Side-chain changes in a nanobody against a FeoA domain protein

The starting design is a 123-residue nanobody modelled against a strand-rich surface of a FeoA domain protein from Eubacteriales. The structures and binding effects described here, however plausible, are only predictions.

Target: MRSLAQLERDEKCRVERLLLAGDMKRRLMDLGFTKGTTVTCVLCGSGIKAYLVRGAVIALRNEDADKVPVSEIKN

Starting design: QVQLQESGGGLVQAGSSLRLACAATGSTSSISFTGWYRQAPGKQRGMVAIIDTGGNTNYADSVKGRFTISRDNAKNTVYLQMNSLKPEDTATYYCHAISMEPGRRGGGAIDYWGQGTQVTVSS

Modelled complex:
Amino acid sequence: MRSLAQLERDEKCRVERLLLAGDMKRRLMDLGFTKGTTVTCVLCGSGIKAYLVRGAVIALRNEDADKVPVSEIKN
Amino acid sequence: QVQLQESGGGLVQAGSSLRLACAATGSTSSISFTGWYRQAPGKQRGMVAIIDTGGNTNYADSVKGRFTISRDNAKNTVYLQMNSLKPEDTATYYCHAISMEPGRRGGGAIDYWGQGTQVTVSS
């Protein structure tokens, strides 16, 4: 299963779950990273990516994004 | 600690151009992404454009081909060149920066916002 960290620029995906714990999990859930939510990678930096989720841009380091399994969006 | 100050807004006729500027002061070396959002009355704030430190950019579909985001590292300033303005571009435009500071809990990201600059496009 792919992670959020593996997205390419402009790639869209759906969040499957959060494998994070503690404060980071709560923060990501509050920001809208919940099962079924669509996320788009809008920029790919060195070790960090910017994601559009529910109208807001959120940056995550790749080590955190690797803990967010995602699925392909089907029509 | 980053402060953002927008400038360049105004009232113009449709088809005109404006250039917005977002000057950043403070701990600017930790900024990873800078962008512009806009909010019209009764609407939710939405992303317009974003730029990273390497100069890579992305845009909302509604502005592609008309708006250009750029940066001047010497001035710590990010610009939004807005060409072929339409009445639907009327909004308050906000500068947004994401700082990724080392050692911060919760992934280290901090969001900074400017106070906004008004752009009004008359038909």

Numbering is sequential along each chain, not by an antibody scheme. The binder's Phe33, in CDR1, rests on target Leu43, Ile48, Lys49, Ala50 and Ala59. Framework Tyr37 and Met47 lie against target Val57, with Tyr37 also hydrogen-bonding to its backbone. In CDR2, Ile50 covers target Val42 and Leu43, the Thr57 backbone bonds to target Arg9, and Asn58 bonds to target Asp10 and the Val42 backbone. In CDR3, Ile98 meets target Val57 and Ala59, Met100 meets target Ile48 and Arg61, and the Gly107 backbone bonds to Arg61.

1. Relative to the starting design, F33E with G107D is predicted to make a far poorer binder. No reliable pose emerges. Glu33 replaces a ring lying on a largely nonpolar patch, where a charge is probably costly to bury, though Asp107 may also contribute.

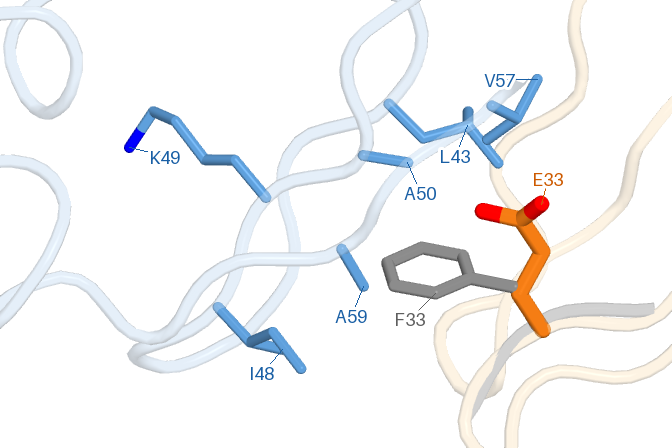
F33E laid onto the earlier pose near target Leu43, Ile48 and Ala59, with the old side chain gray, the new one orange and target residues blue. Throughout, dashed lines are the polar contacts of just the one model drawn; some don't hold up in repeat predictions, and the text doesn't count them.

2. Binding with F33W, D52V and M100L is predicted to worsen sharply. The model cannot place the binder with confidence. Trp33 remains aromatic but may be too bulky for the site; the changes at Asp52, beside target Cys44, and Met100, on target Arg61, could also matter.

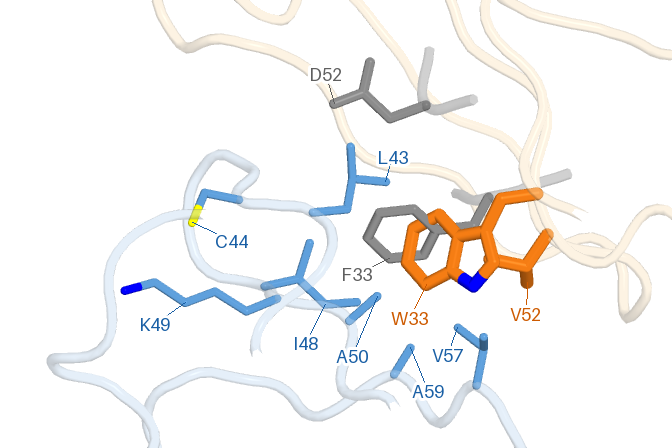
F33W and D52V with target Leu43, Cys44, Ile48 and Ala59.

3. The changes F33S, I51V and N58V greatly weaken predicted affinity. The pose is again uncertain. Ser33 lacks the ring's packing surface, and Val58 cannot make the side-chain hydrogen bonds of Asn58. Ile51 only grazed target Leu43.

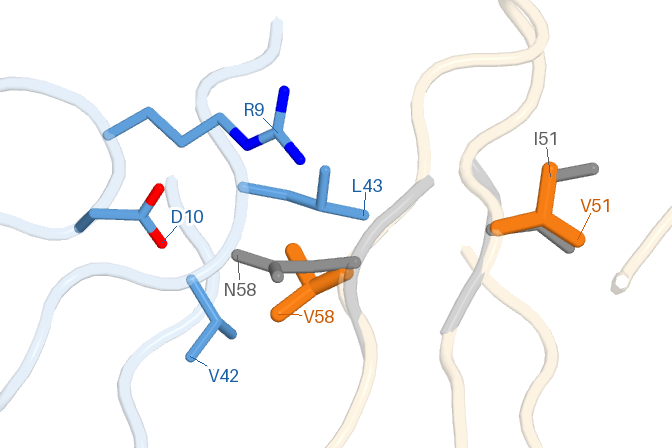
N58V and I51V laid onto the earlier pose near target Asp10, Val42 and Leu43.

4. In the I50L, D111N variant, predicted recognition of the target is poorer than in the starting design. Leu50 keeps target Leu43 but loses Val42, and Asn111 gives up a faint contact with target Val57. Either the altered branching or the lost charge could be responsible.

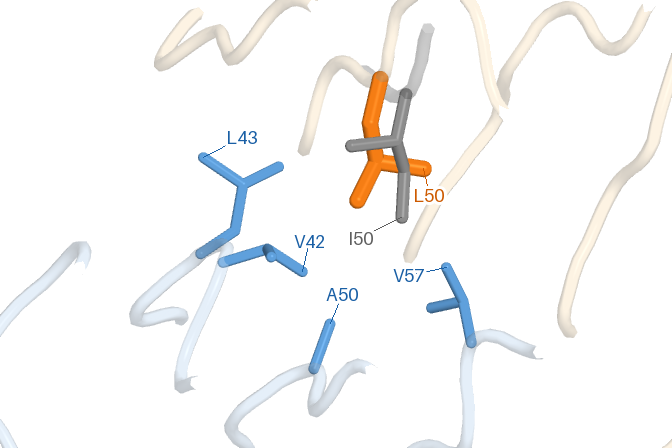
I50L with target Val42, Leu43 and Val57.

5. Against the starting design, S99K, M100I and G107D give a poorer predicted binder. Ile100 retains target Ile48 but no longer reaches Arg61. Asp107 forms a salt bridge with target Arg27 in place of the backbone bond to Arg61, while Lys99 makes no lasting contact. The new ion pair apparently does not repay the losses at Arg61.

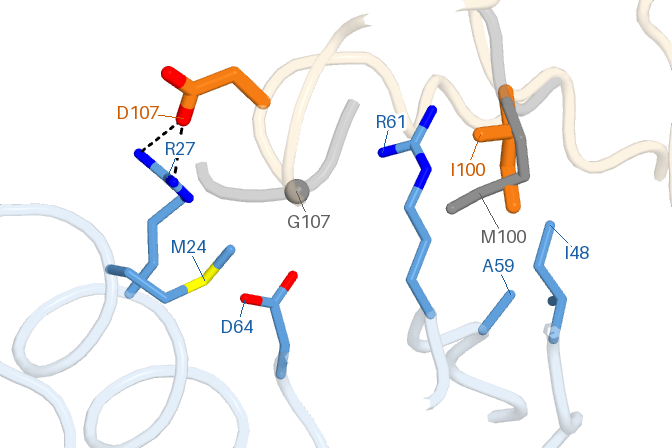
M100I and G107D with target Arg27, Ile48 and Arg61.

6. With N56R, N58T and A109D, predicted binding falls steeply. No dependable pose is found. Thr58 is polar but may be too short to link target Asp10 and Val42 as Asn58 does. New charges also appear beside target Leu43 and Ala59, so the cause is unresolved.

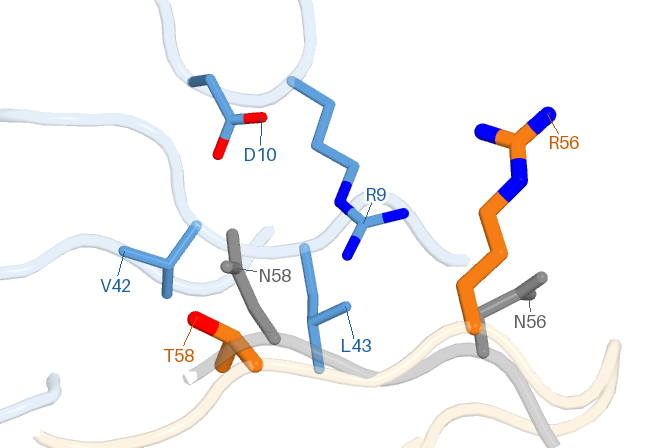
N58T and N56R with target Arg9, Asp10, Val42 and Leu43.

7. Together, S32A, F33I and G107L weaken predicted affinity. Ile33 holds only target Leu43, and the framework loses the Tyr37 bond and Met47 packing at target Val57. Leu107 gains target Met24 and Arg27, while Ala32 still just brushes target Ile48. A nonpolar side chain alone seems insufficient at position 33.

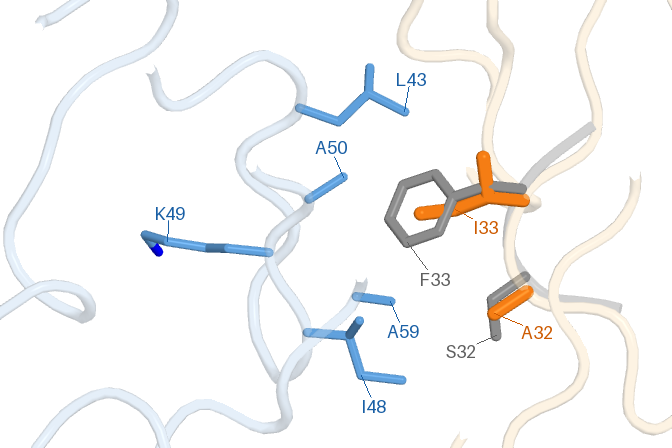
F33I and S32A with target Leu43, Ile48, Ala50 and Ala59.

8. In the S32R, S99A, A109T variant, predicted recognition improves over the starting design. Thr109 hydrogen-bonds to target Arg27, which Ala109 only skimmed, and binder Asp111 gains a salt bridge to the same arginine. Neither Arg32 nor Ala99 contacts the target steadily, so polar pairing with Arg27 is the likeliest explanation. All three changes are carried forward as the best design so far.

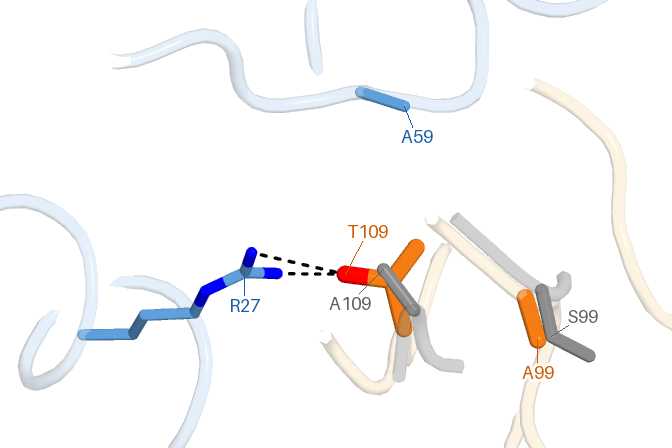
A109T and S99A with target Arg27 and Ala59.

9. Relative to the best design so far, F33V, T57L and G106F make a far poorer predicted binder. Val33 reaches only target Leu43, and binder Tyr37 and Ile98 lose their respective bond and packing at target Val57. Leu57 preserves the backbone bond to target Arg9, and Phe106 makes only glancing contacts. Removing the ring at 33 probably loosens the neighbouring interface.

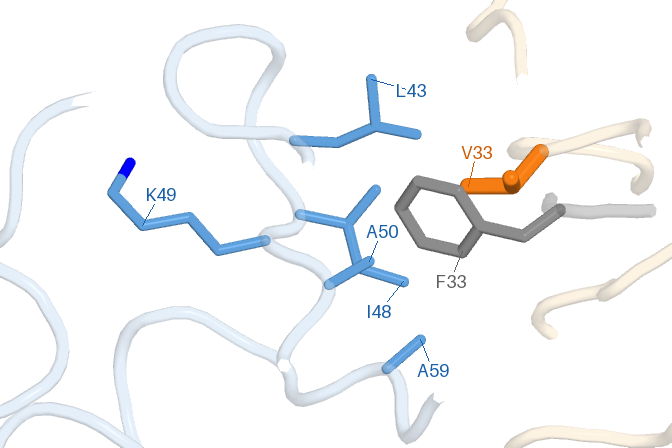
F33V with target Leu43, Ile48, Ala50 and Ala59.

10. Binding with I50L, T57Y and R104K is predicted to hold about level. Leu50 keeps target Leu43 but loses Val42 and Val57, and Lys104 lightly touches target Arg61. Tyr57 retains the bond to target Arg9, as expected for a backbone interaction. The contacts do not explain why the lost packing costs so little, and the changes are not kept.

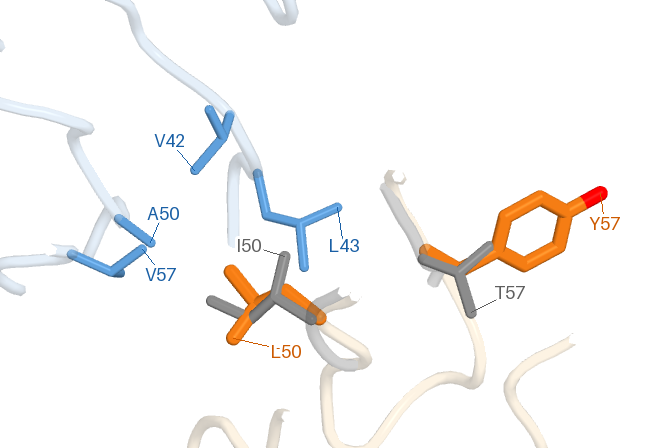
I50L and T57Y with target Val42, Leu43 and Val57.

11. The pair I50F and H96L greatly weakens predicted affinity. The binder has no trustworthy pose. Phe50 puts a rigid ring where isoleucine covered target Val42, Leu43 and Val57, and Leu96 removes a polar group near Val57. Their effects cannot be separated.

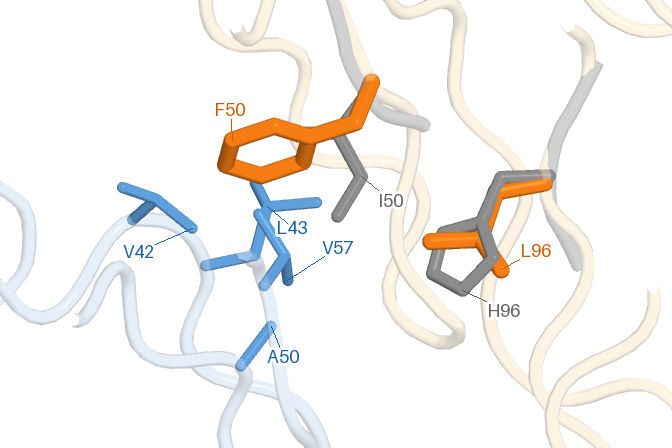
I50F and H96L laid onto the earlier pose near target Val42, Leu43 and Val57.

12. In the H96Q, I98L, G108R variant, predicted recognition roughly equals that of the best design so far. Gln96 bonds to the target Val57 backbone, while Leu98 loses Val57 and keeps Ala59. Arg108 grazes target Arg27. Binder Thr109 gains contacts with target Ala59, but the Asp111 salt bridge disappears. Gains and losses seem to cancel, and the variant is set aside.

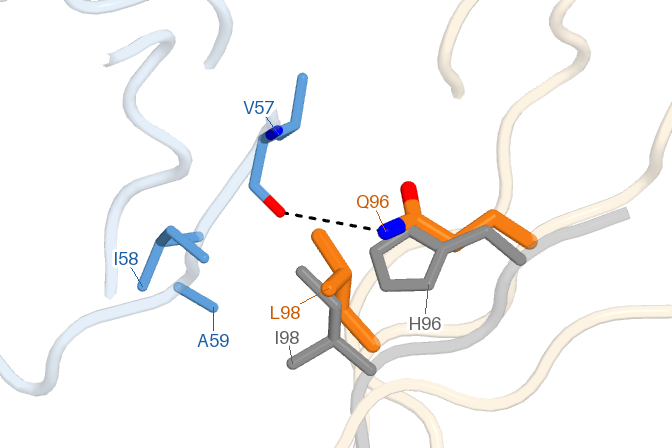
I98L and H96Q with target Val57, Ile58 and Ala59.

13. Compared with the best design so far, G106Y and T109I make a better predicted binder. Tyr106 lies against target Glu63 and Asp64, which glycine scarcely touched. Ile109 exchanges the hydrogen bond to target Arg27 for packing on Ala59, and binder Arg32 settles on target Ile48. Broader packing by CDR3 plausibly outweighs the lost bond. Both changes are carried forward.

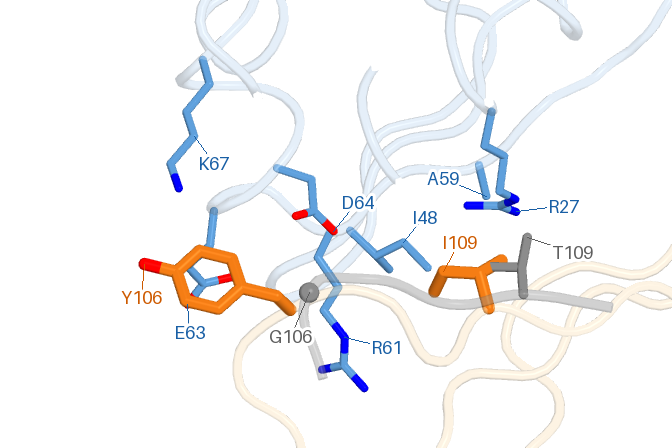
G106Y and T109I with target Arg27, Ala59, Glu63 and Asp64.

14. Binding with I50Y, D52N and R105P is predicted to improve. Tyr50 rests on target Val57, whereas Ile50 lay on Leu43. Asn52 bonds to the target Cys44 backbone, perhaps because an amide can donate a hydrogen bond where aspartate cannot. Pro105 has no steady contact. Binder Phe33, Tyr37 and Met47 gain packing, while CDR3 loses backbone bonds to target Arg61; Tyr106 now lies on target Asp23, Met24 and Arg27, and Ile109 on Ile48. All three changes are kept.

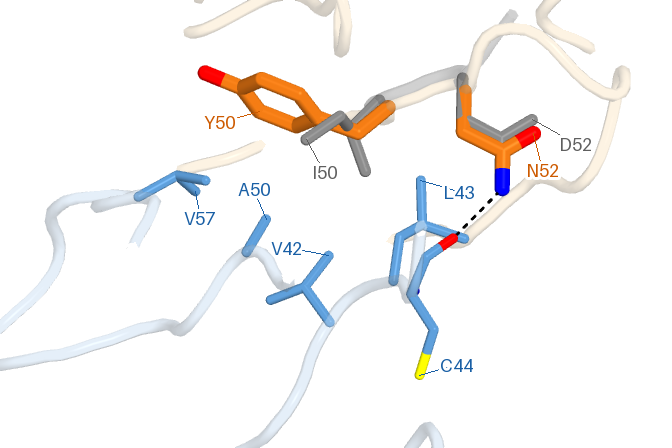
I50Y and D52N with target Leu43, Cys44 and Val57.

15. The changes Y50D, Y106K and I109W sharply weaken predicted affinity. No convincing pose remains. Asp50 puts a charge by target Val57, Lys106 brings a like charge toward target Arg27, and Trp109 adds bulk by target Ile48. Any of these could disrupt the fit.

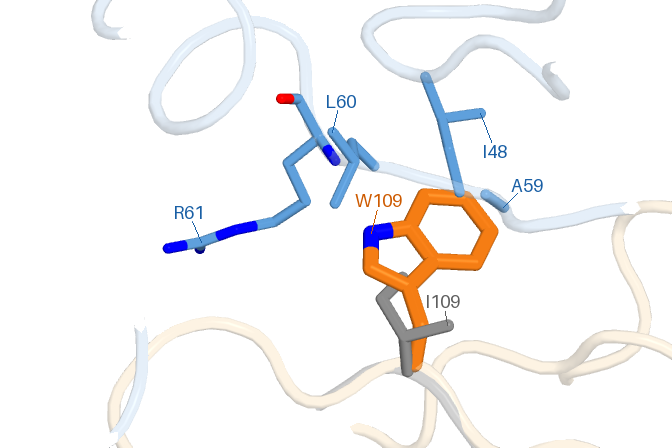
I109W laid onto the earlier pose near target Ile48, Ala59 and Arg61.

16. In the Y50I, N56S, Y106G variant, predicted recognition is poorer than in the best design so far. Ile50 returns to target Leu43, and binder Tyr37 and Met47 lose packing on target Ala56, Val42 and Leu52. Gly106 only skims target Met24 and Arg27, while Ser56 stays marginal. This suggests that one or both tyrosines contribute.

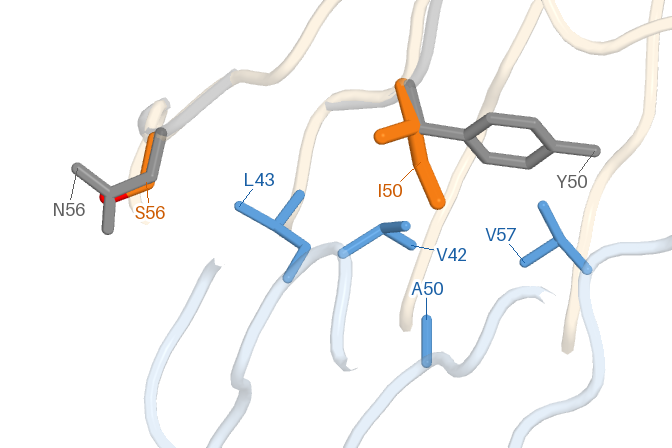
Y50I and N56S with target Val42, Leu43 and Val57.

17. Relative to the best design so far, F33D and I109F make a far poorer predicted binder. The pose is undetermined. Asp33 substitutes a small charged group for the broadly packed ring, and Phe109 may crowd target Ile48.

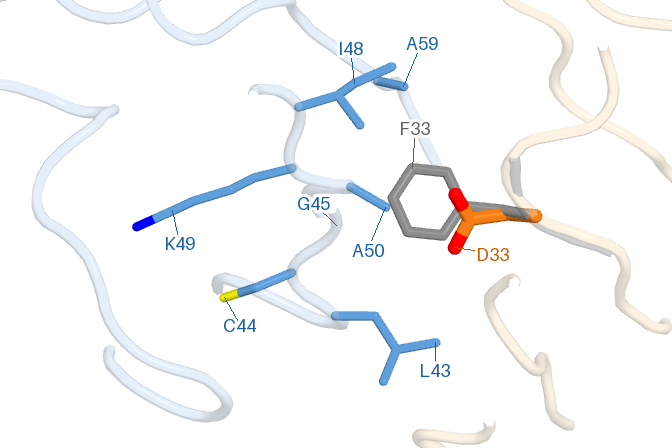
F33D laid onto the earlier pose near target Leu43, Cys44, Ile48 and Ala59.

The best design overall is variant 14, carrying S32R, I50Y, D52N, S99A, R105P, G106Y and A109I relative to the start. Its modelled interface is confident, and its predicted binding is far better than that of the starting design.

Final design: QVQLQESGGGLVQAGSSLRLACAATGSTSSIRFTGWYRQAPGKQRGMVAYINTGGNTNYADSVKGRFTISRDNAKNTVYLQMNSLKPEDTATYYCHAIAMEPGRPYGGIIDYWGQGTQVTVSS

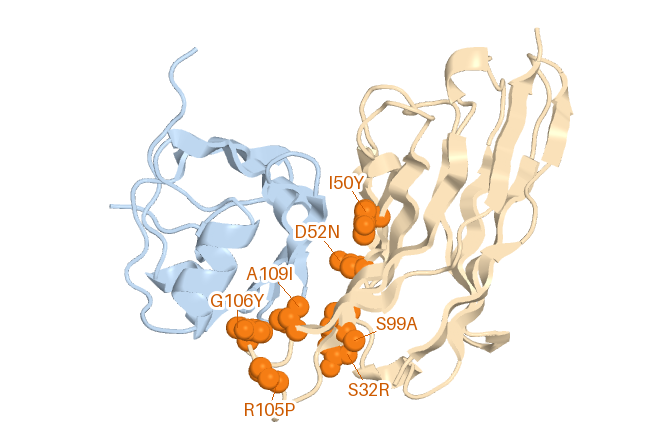
The whole final complex, with the target pale blue, the binder pale orange and side chains that differ from the start as orange spheres.

The predictions favor a binder centred on Phe33, covering the target patch around Leu43, Ile48, Ala50 and Ala59. Every variant replacing it fares worse, although none changes it alone. Around target Val57 they favor Tyr37, Met47 and Tyr50; an aromatic ring at 50 is no guarantee, since the Phe50 variant fares badly. Asparagines at 52 and 58 supply hydrogen bonds to the target's Cys44 and Val42 backbone and to Asp10, while position 57 bonds through its backbone and appears more tolerant.

In CDR3, the predictions favor Tyr106 against the target helix bearing Met24 and Arg27, a medium-sized branched residue at 109, nonpolar packing from Ile98 and Met100, and Asp111 paired with target Arg27. They argue against charged, smaller or bulkier replacements at 33, loss of the amide at 58, an acid at 50, and acids or large rings at 109, each inferred from changes made in combination.